A minibinder against a MoaD/ThiS family protein

The starting design is a helical minibinder of 83 residues, set against a MoaD/ThiS family protein from an unclassified Halalkaliarchaeum. Every structure and binding outcome here is computed, and none is measured.

Target sequence: MPVEIRLYGRLRDAAGVKSVTRTPPEGTTVSTLLESLGKEYPELAEQLFDDDGTVRNRVIVRKNRTTLDALSVPVDDGDRIAVATQVVGGGHTPPGTGFDQ

Starting binder: SDDDLKRVIDNVISFLRRYGLYKKEREFEEIVRNGSGLEGLKAILEFVNKIVEAYPNDPTAVFAHGLIKMLYEMKEEELEEEQ

The two are predicted to dock like this:
């Protein structure tokens, strides 16, 4: 029943590994799997979770080849969970750089 | 089937149309049509890099960038694992 969690970008640096393998209990969701991983890797938890304990909006999670819109989905035997974070900018549109023409 | 690549493409096209960037949309469609494999993903990533550089706060652009970067890195790993 192992599940592979693959980390990309800065999440890989935060955890110090490219992937981890877990055998979670039946009924584990992607969100509870990530919570358990964050307890094991505190620097990863800082990248994954807001102060209220919810997964940050900038986190992208794929279950197998499908990006998840919600993380309360069950984890299945043999799943590959891929996790990355997106670049976050400020609150303003920069001046034009020539791209928009 | 790669539903996430389609999602990147749809998000980029939606972004370009919302900002009226129709010459860039045609350029992007050419990149998508002509590319395959790792090189195709890299070309899309490079195009989206320019978008995020110009519009770093647009949620559609930022999501497309994060996802295409992830897909590119995953494809790199798949090719390395096949060796």
């Amino acid at each position: 029943m192992p599940v592979e969690i693959r980390l990309y970008g800065r999440l890989r640096d935060a955890a110090g590994v490219k992937s981890v393998t877990r055998t979670p209990p039946e009924g584990t969701t992607v969100s509870t799997l990530l919570e358990s991983l964050g307890k094991e890797y505190p620097e990863l938890a800082e990248q994954l979770f807001d102060d209220d304990g919810t997964v940050r909006n900038r986190v992208i999670v794929r279950k197998n080849r499908t990006t998840l819109d919600a993380l309360s989905v069950p984890v299945d035997d043999g799943d590959r969970i891929a996790v990355a974070t997106q670049v976050v900018g400020g609150g303003h549109t920069p001046p034009g750089t020539g791209f928009d023409q | 089937s790669d539903d996430d690549l389609k999602r990147v493409i749809d998000n980029v096209i939606s972004f370009l149309r919302r900002y009226g960037l129709y010459k860039k949309e045609r350029e992007f469609e050419e990149i998508v049509r002509n590319g395959s494999g790792l090189e195709g993903l890299k070309a899309i990533l490079e195009f989206v890099n320019k978008i995020v550089e110009a519009y770093p706060n647009d949620p559609t652009a930022v999501f497309a960038h994060g996802l295409i970067k992830m897909l590119y890195e995953m494809k790199e790993e798949e090719l390395e694992e096949e060796q």

The binder's fourth helix lies across the target's strands, with M70 and M74 over a patch formed by target Y8, I60, R62 and A82. Binder acids D2, D4, E77 and E81 pair with target arginines. Farther along, binder L16, L21, K24, F47, K50 and I51 surround F99, in a loop near the end of the target chain. Each mutant is built on, and compared with, the best design so far, which I call the template. Swaps are always in the binder.

1. D2I, L16S and F63Y alter a salt bridge to target R62, a contact with target F99, and a residue whose backbone hydrogen-bonds to target Q86. The mutant is predicted to be a poorer binder and is dropped. It has no reliable placement, so its contacts cannot be read. Losing a charge and some nonpolar surface could both matter.

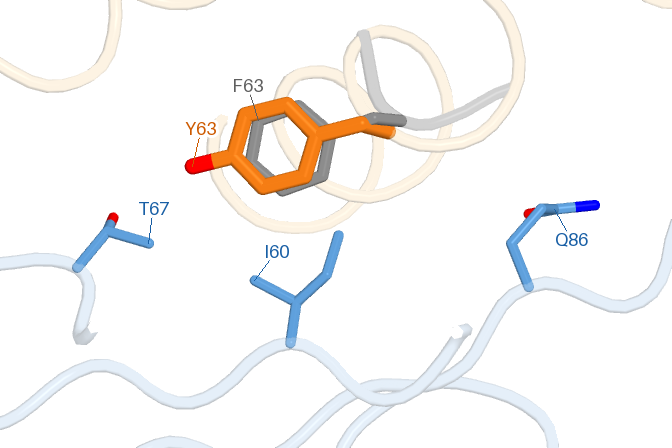
F63Y near target I60, T67 and Q86, with the old side chain gray, the new one orange and target residues blue. Each close-up shows one of several predicted models, with close polar atoms joined by dashes; the discussion ignores those that don't recur across predictions.

2. D2E lengthens the acid paired with target R62, N57H replaces a hydrogen-bond partner of the target G90 backbone, and L67I reshapes a leucine that grazes target I60 and T67. Predicted binding decreases, and the template stays. The complex is too uncertain to show which of these modest changes matters.

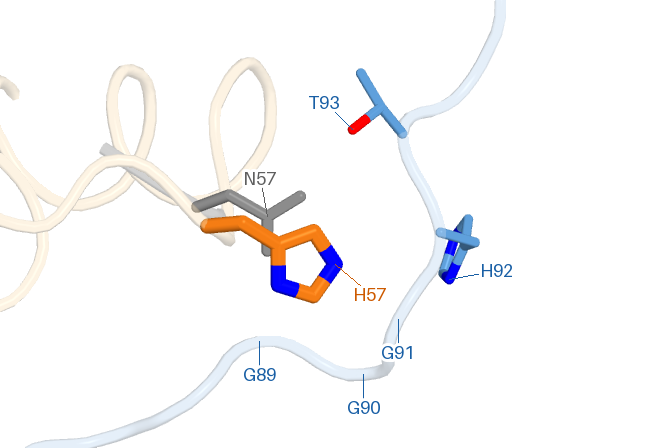
N57H beside the target loop from G89 to T93.

3. L21S and F63A shrink side chains near target F99 and D100, and near target Q86, respectively. The model makes this a weaker binder than the template, with no dependable docking. Both swaps remove hydrophobic bulk, which may support the binder's own fold as well as the interface.

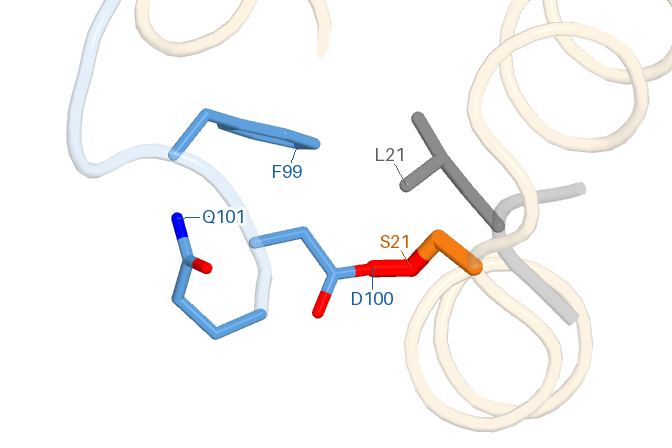
L21S with target F99, D100 and Q101.

4. L21V shortens the same leucine, while L71T and M74H replace residues resting against target R62, with M74 also reaching target Y8 and A82. The mutant appears to bind less well in the prediction and is set aside. No trustworthy pose emerges. Threonine and valine both favor helices less than leucine does, but no swap is tested alone.

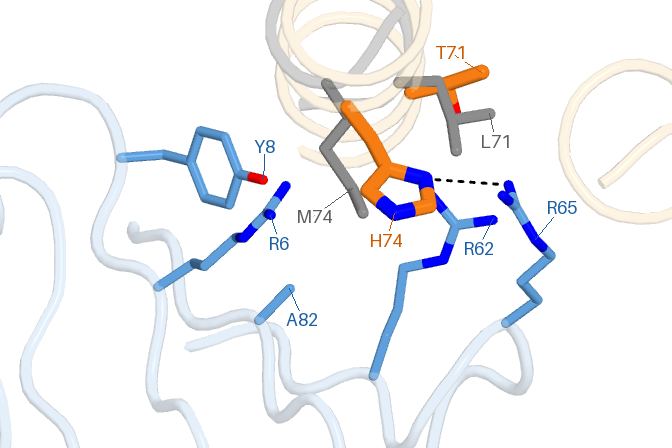
M74H and L71T facing target R6, Y8, R62, R65 and A82.

5. R7Q removes the charge paired with target D69. L16A and A54G trim residues beside target F99, the alanine only brushing it. The partners are expected to associate less readily, so the template stands. Their arrangement is unresolved, though a thinner pocket around target F99 and a glycine within a helix are plausible liabilities.

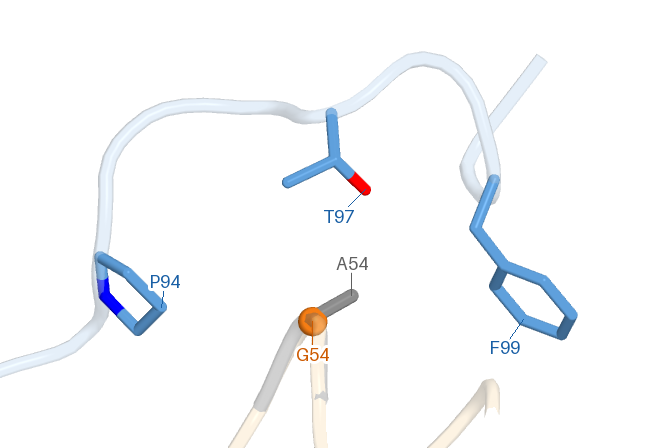
A54G, laid onto the template's pose, near target P94, T97 and F99.

6. K24R changes a lysine lying against target F99, and M70L a methionine spread over target I60, R62, A82, V83 and A84. Predicted binding goes up sharply, and this becomes the template. R24 keeps the ring contact and adds hydrogen bonds to the backbone of target G98 and F99, while L70 sits against target Y8, R62 and A84. Binder F63 now leans on target Q86, and binder Y55 loses its hydrogen bond to target D100. Arginine may pin the flexible loop, and leucine may fill the patch with less conformational freedom to lose. The gain belongs to the pair.

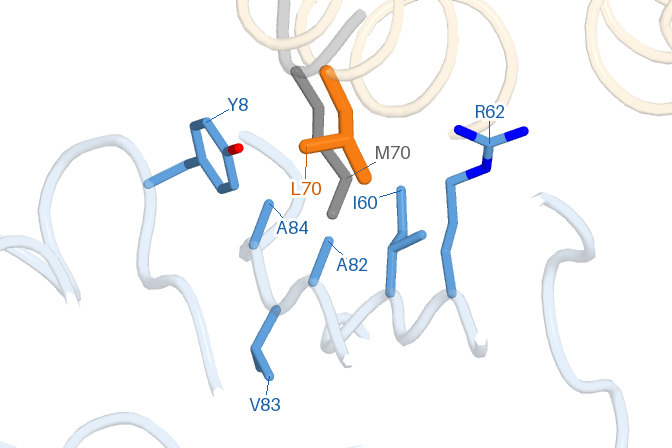
M70L over target Y8, I60, R62, A82, V83 and A84.

7. D2N neutralizes the acid paired with target R62, K50H changes a neighbor of target F99, and F63Y adds a hydroxyl to the ring against target Q86. The mutant behaves as a much poorer binder in the model and is discarded. H50 still meets target F99, but N2 makes no lasting contact, and Y63 only skims target T67 and Q86, without the backbone hydrogen bond. These losses may add up.

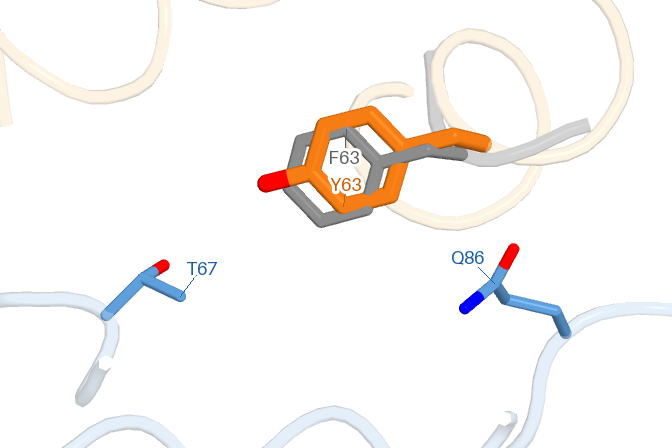
F63Y with target T67 and Q86.

8. V62S replaces a valine against target Q86, and H65Y a histidine just reaching target V87. The computed change is a large decrease in binding, so neither is kept. Y65 makes fuller contact with target V87, while S62 only grazes target Q86 and V87. With one contact gained and another weakened, the interface does not explain so large a drop.

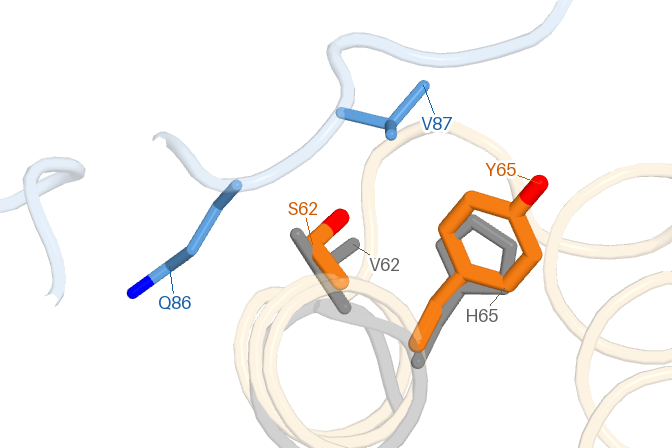
V62S and H65Y beside target Q86 and V87.

9. R24Y replaces the arginine holding the backbone of target G98 and F99, and L71T the leucine against target R62. The binder is predicted to be far weaker, and the template is unchanged. No credible complex forms. Tyrosine cannot reproduce arginine's spread of hydrogen-bond donors, although L71T, seen in mutant 4 too, may share the blame.

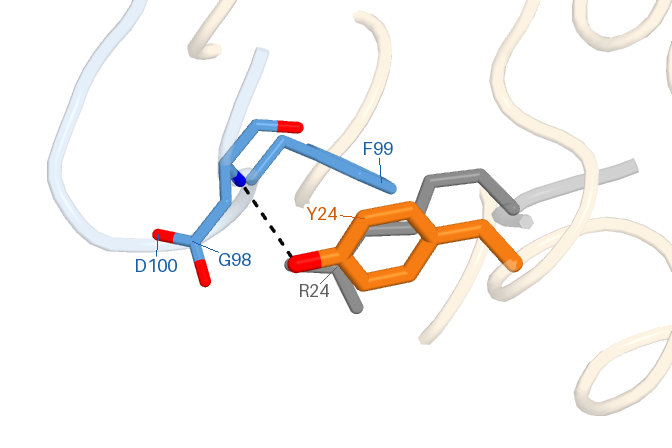
R24Y near target G98, F99 and D100.

10. R7K changes the base paired with target D69, while L67Y and L71F put rings where leucines meet target I60 and R62. Modelled binding is much weaker, and the swaps are dropped. The pose is uncertain, but I suspect the rings crowd the space between helix and sheet.

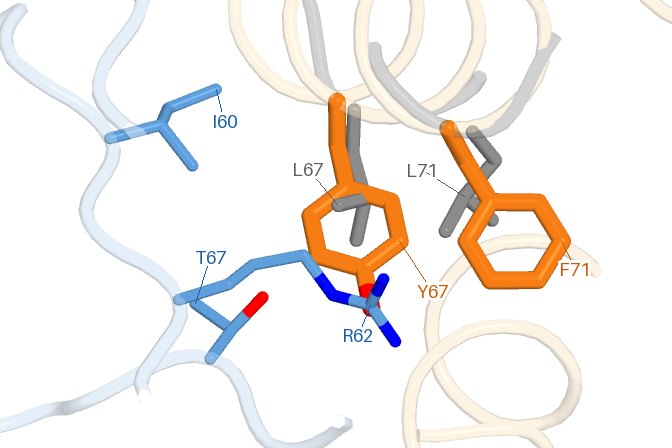
L67Y and L71F, laid onto the template's pose, with target I60, R62 and T67.

11. L16F enlarges a contact with target F99, P56A replaces a proline against target G89, and G66Y adds a side chain where glycine passes close to target I60 and Q86. The predicted association is far less favorable, so the template remains. The model cannot place the binder with confidence. Tyrosine may simply not fit where glycine lets the helix approach.

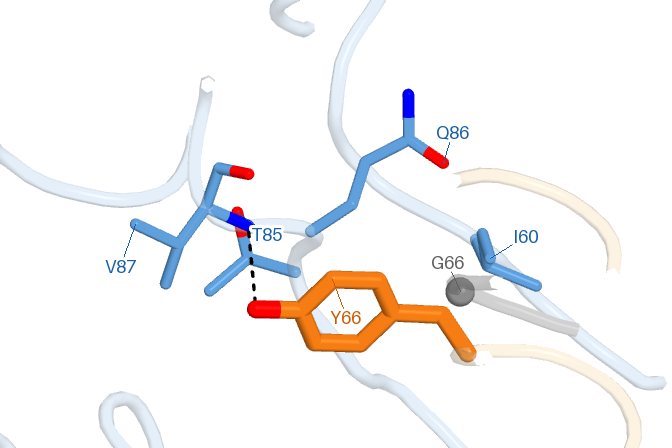
G66Y among target I60, T85, Q86 and V87.

12. D4E lengthens an acid that pairs with target R62 and hydrogen-bonds to target T67. K50P and L67G replace contacts with target F99 and I60. Predicted binding falls steeply, and nothing carries forward. There is no settled pose to inspect, but proline and glycine both tend to destabilize helices, so the fold itself may suffer.

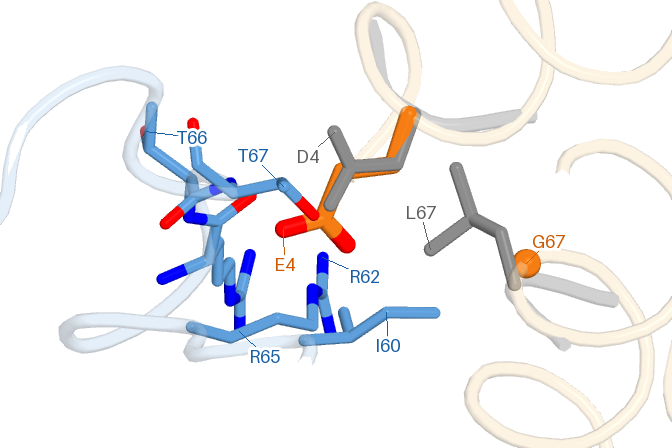
D4E and L67G, laid onto the template's pose, near target I60, R62, R65, T66 and T67.

13. V62R changes the valine against target Q86, E73L a glutamate against target Y8, and M74E the methionine over target Y8, R62 and A82. The mutant is modelled as an improved binder and becomes the template. E74 keeps the methionine's contacts and adds a salt bridge to target R62, while L73 offers target Y8 a nonpolar surface. The binder's new R62 only brushes target Q86 through G89. Binder E81 gains a bridge to target R80, and binder F63 loses its backbone hydrogen bond. Better charge matching is a likely contributor, though the swaps are not separated.

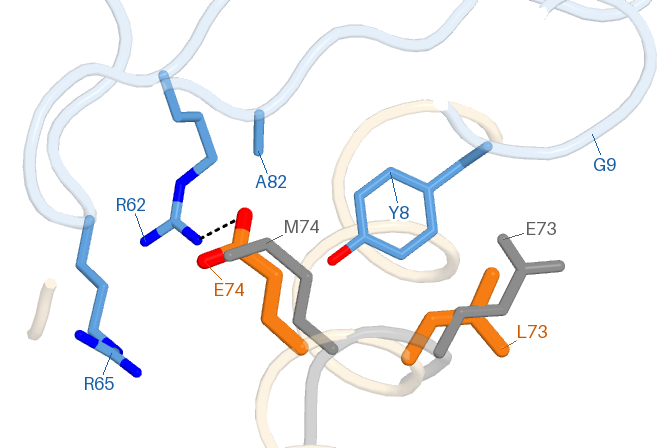
M74E and E73L with target Y8, G9, R62, R65 and A82.

14. F63Y changes a ring now against target I60 and Q86. E77D shortens an acid that bridges target R6 and R12 and hydrogen-bonds to target Y8. The prediction shows essentially no change in binding, and the template is retained. Y63 keeps the ring's contacts, and D77 holds target R6 and Y8 but loses target R12. That bridge seems dispensable here, and F63Y need not have caused the declines in mutants 1 and 7.

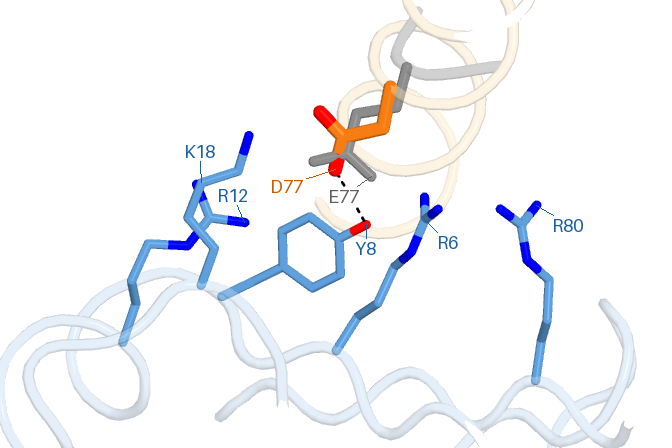
E77D facing target R6, Y8, R12, K18 and R80.

15. N49S changes a residue with no persistent target contact, I51V trims a neighbor of target F99, and L71I reshapes the leucine against target R62. This is predicted to make a better binder, and all are carried forward. S49 stays off the interface, V51 still meets target F99, and I71 is only lightly in touch with target R62. The contacts do not account for the gain.

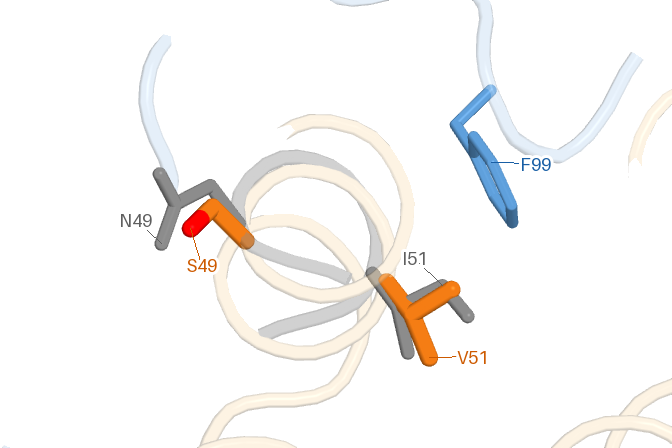
I51V and N49S with target F99.

16. S1N changes a residue whose backbone hydrogen-bonds to that of target R65, and E77D again shortens the acid at target R6, Y8 and R12. Computed binding looks no different, so the template stays. N1 has no regular partner, and D77 again keeps target R6 and Y8 while losing target R12. Both lost contacts appear peripheral.

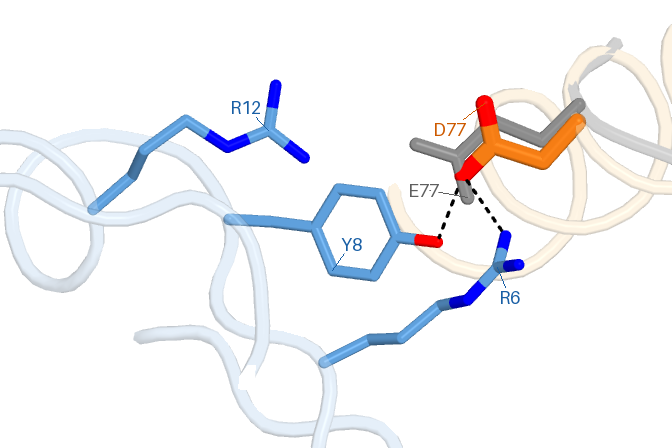
E77D with target R6, Y8 and R12.

17. S1R changes that same terminal residue, P56S a proline skimming target G89, H92 and T93, and E81R an acid bridging target R6 and R80. Predicted binding is flat, and the swaps are not adopted. R1 finds no stable contact, S56 hydrogen-bonds to the target H92 backbone, and R81 sits near the like charges of target R6 and R80. Binder F63 regains its backbone hydrogen bond, while other contacts shift a little. Gains may offset the repulsion, or the helix end may matter little.

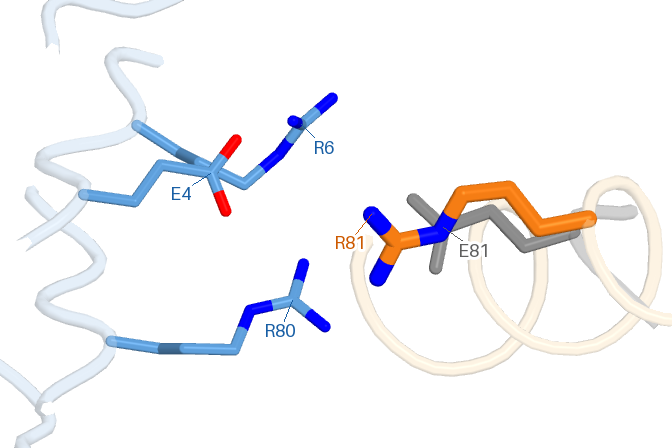
E81R beside target E4, R6 and R80.

The best design is mutant 15, carrying K24R, N49S, I51V, V62R, M70L, L71I, E73L and M74E. It is predicted to bind far better than the start, with a confidently modelled interface.

Final binder: SDDDLKRVIDNVISFLRRYGLYKREREFEEIVRNGSGLEGLKAILEFVSKVVEAYPNDPTARFAHGLIKLIYLEKEEELEEEQ

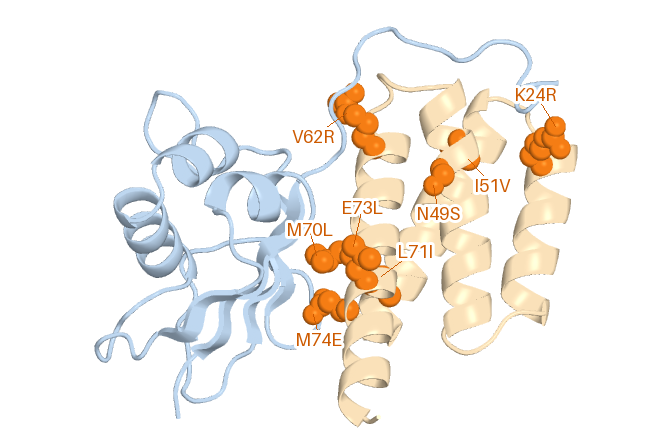
The final complex, with the target pale blue, the binder pale orange and side chains that differ from the start as orange spheres.

The predictions favor a binder that holds two sites, with the caution that swaps always came in groups. On the target's strands, they favor aliphatic side chains at binder positions 67, 70, 71 and 73, covering target Y8, I60, A82 and A84 and flanking target R62, with phenylalanine or tyrosine at binder 63. Acids suit the surrounding arginines: binder D4 and E74 for target R62, and glutamate or aspartate at binder 77 for target R6. Binder R7 supplies the opposite charge for target D69.

Around target F99, they favor a largely nonpolar pocket of binder L16, L21, F47, V51, A54 and the stem of K50, with binder R24 hydrogen-bonding to the loop backbone. Binder positions 1 and 81 look more forgiving. The changes to avoid, judging by the mutants predicted to bind less well, are shrinking binder L16 or L21, putting rings at binder 66, 67 or 71, and introducing proline or glycine into the helices.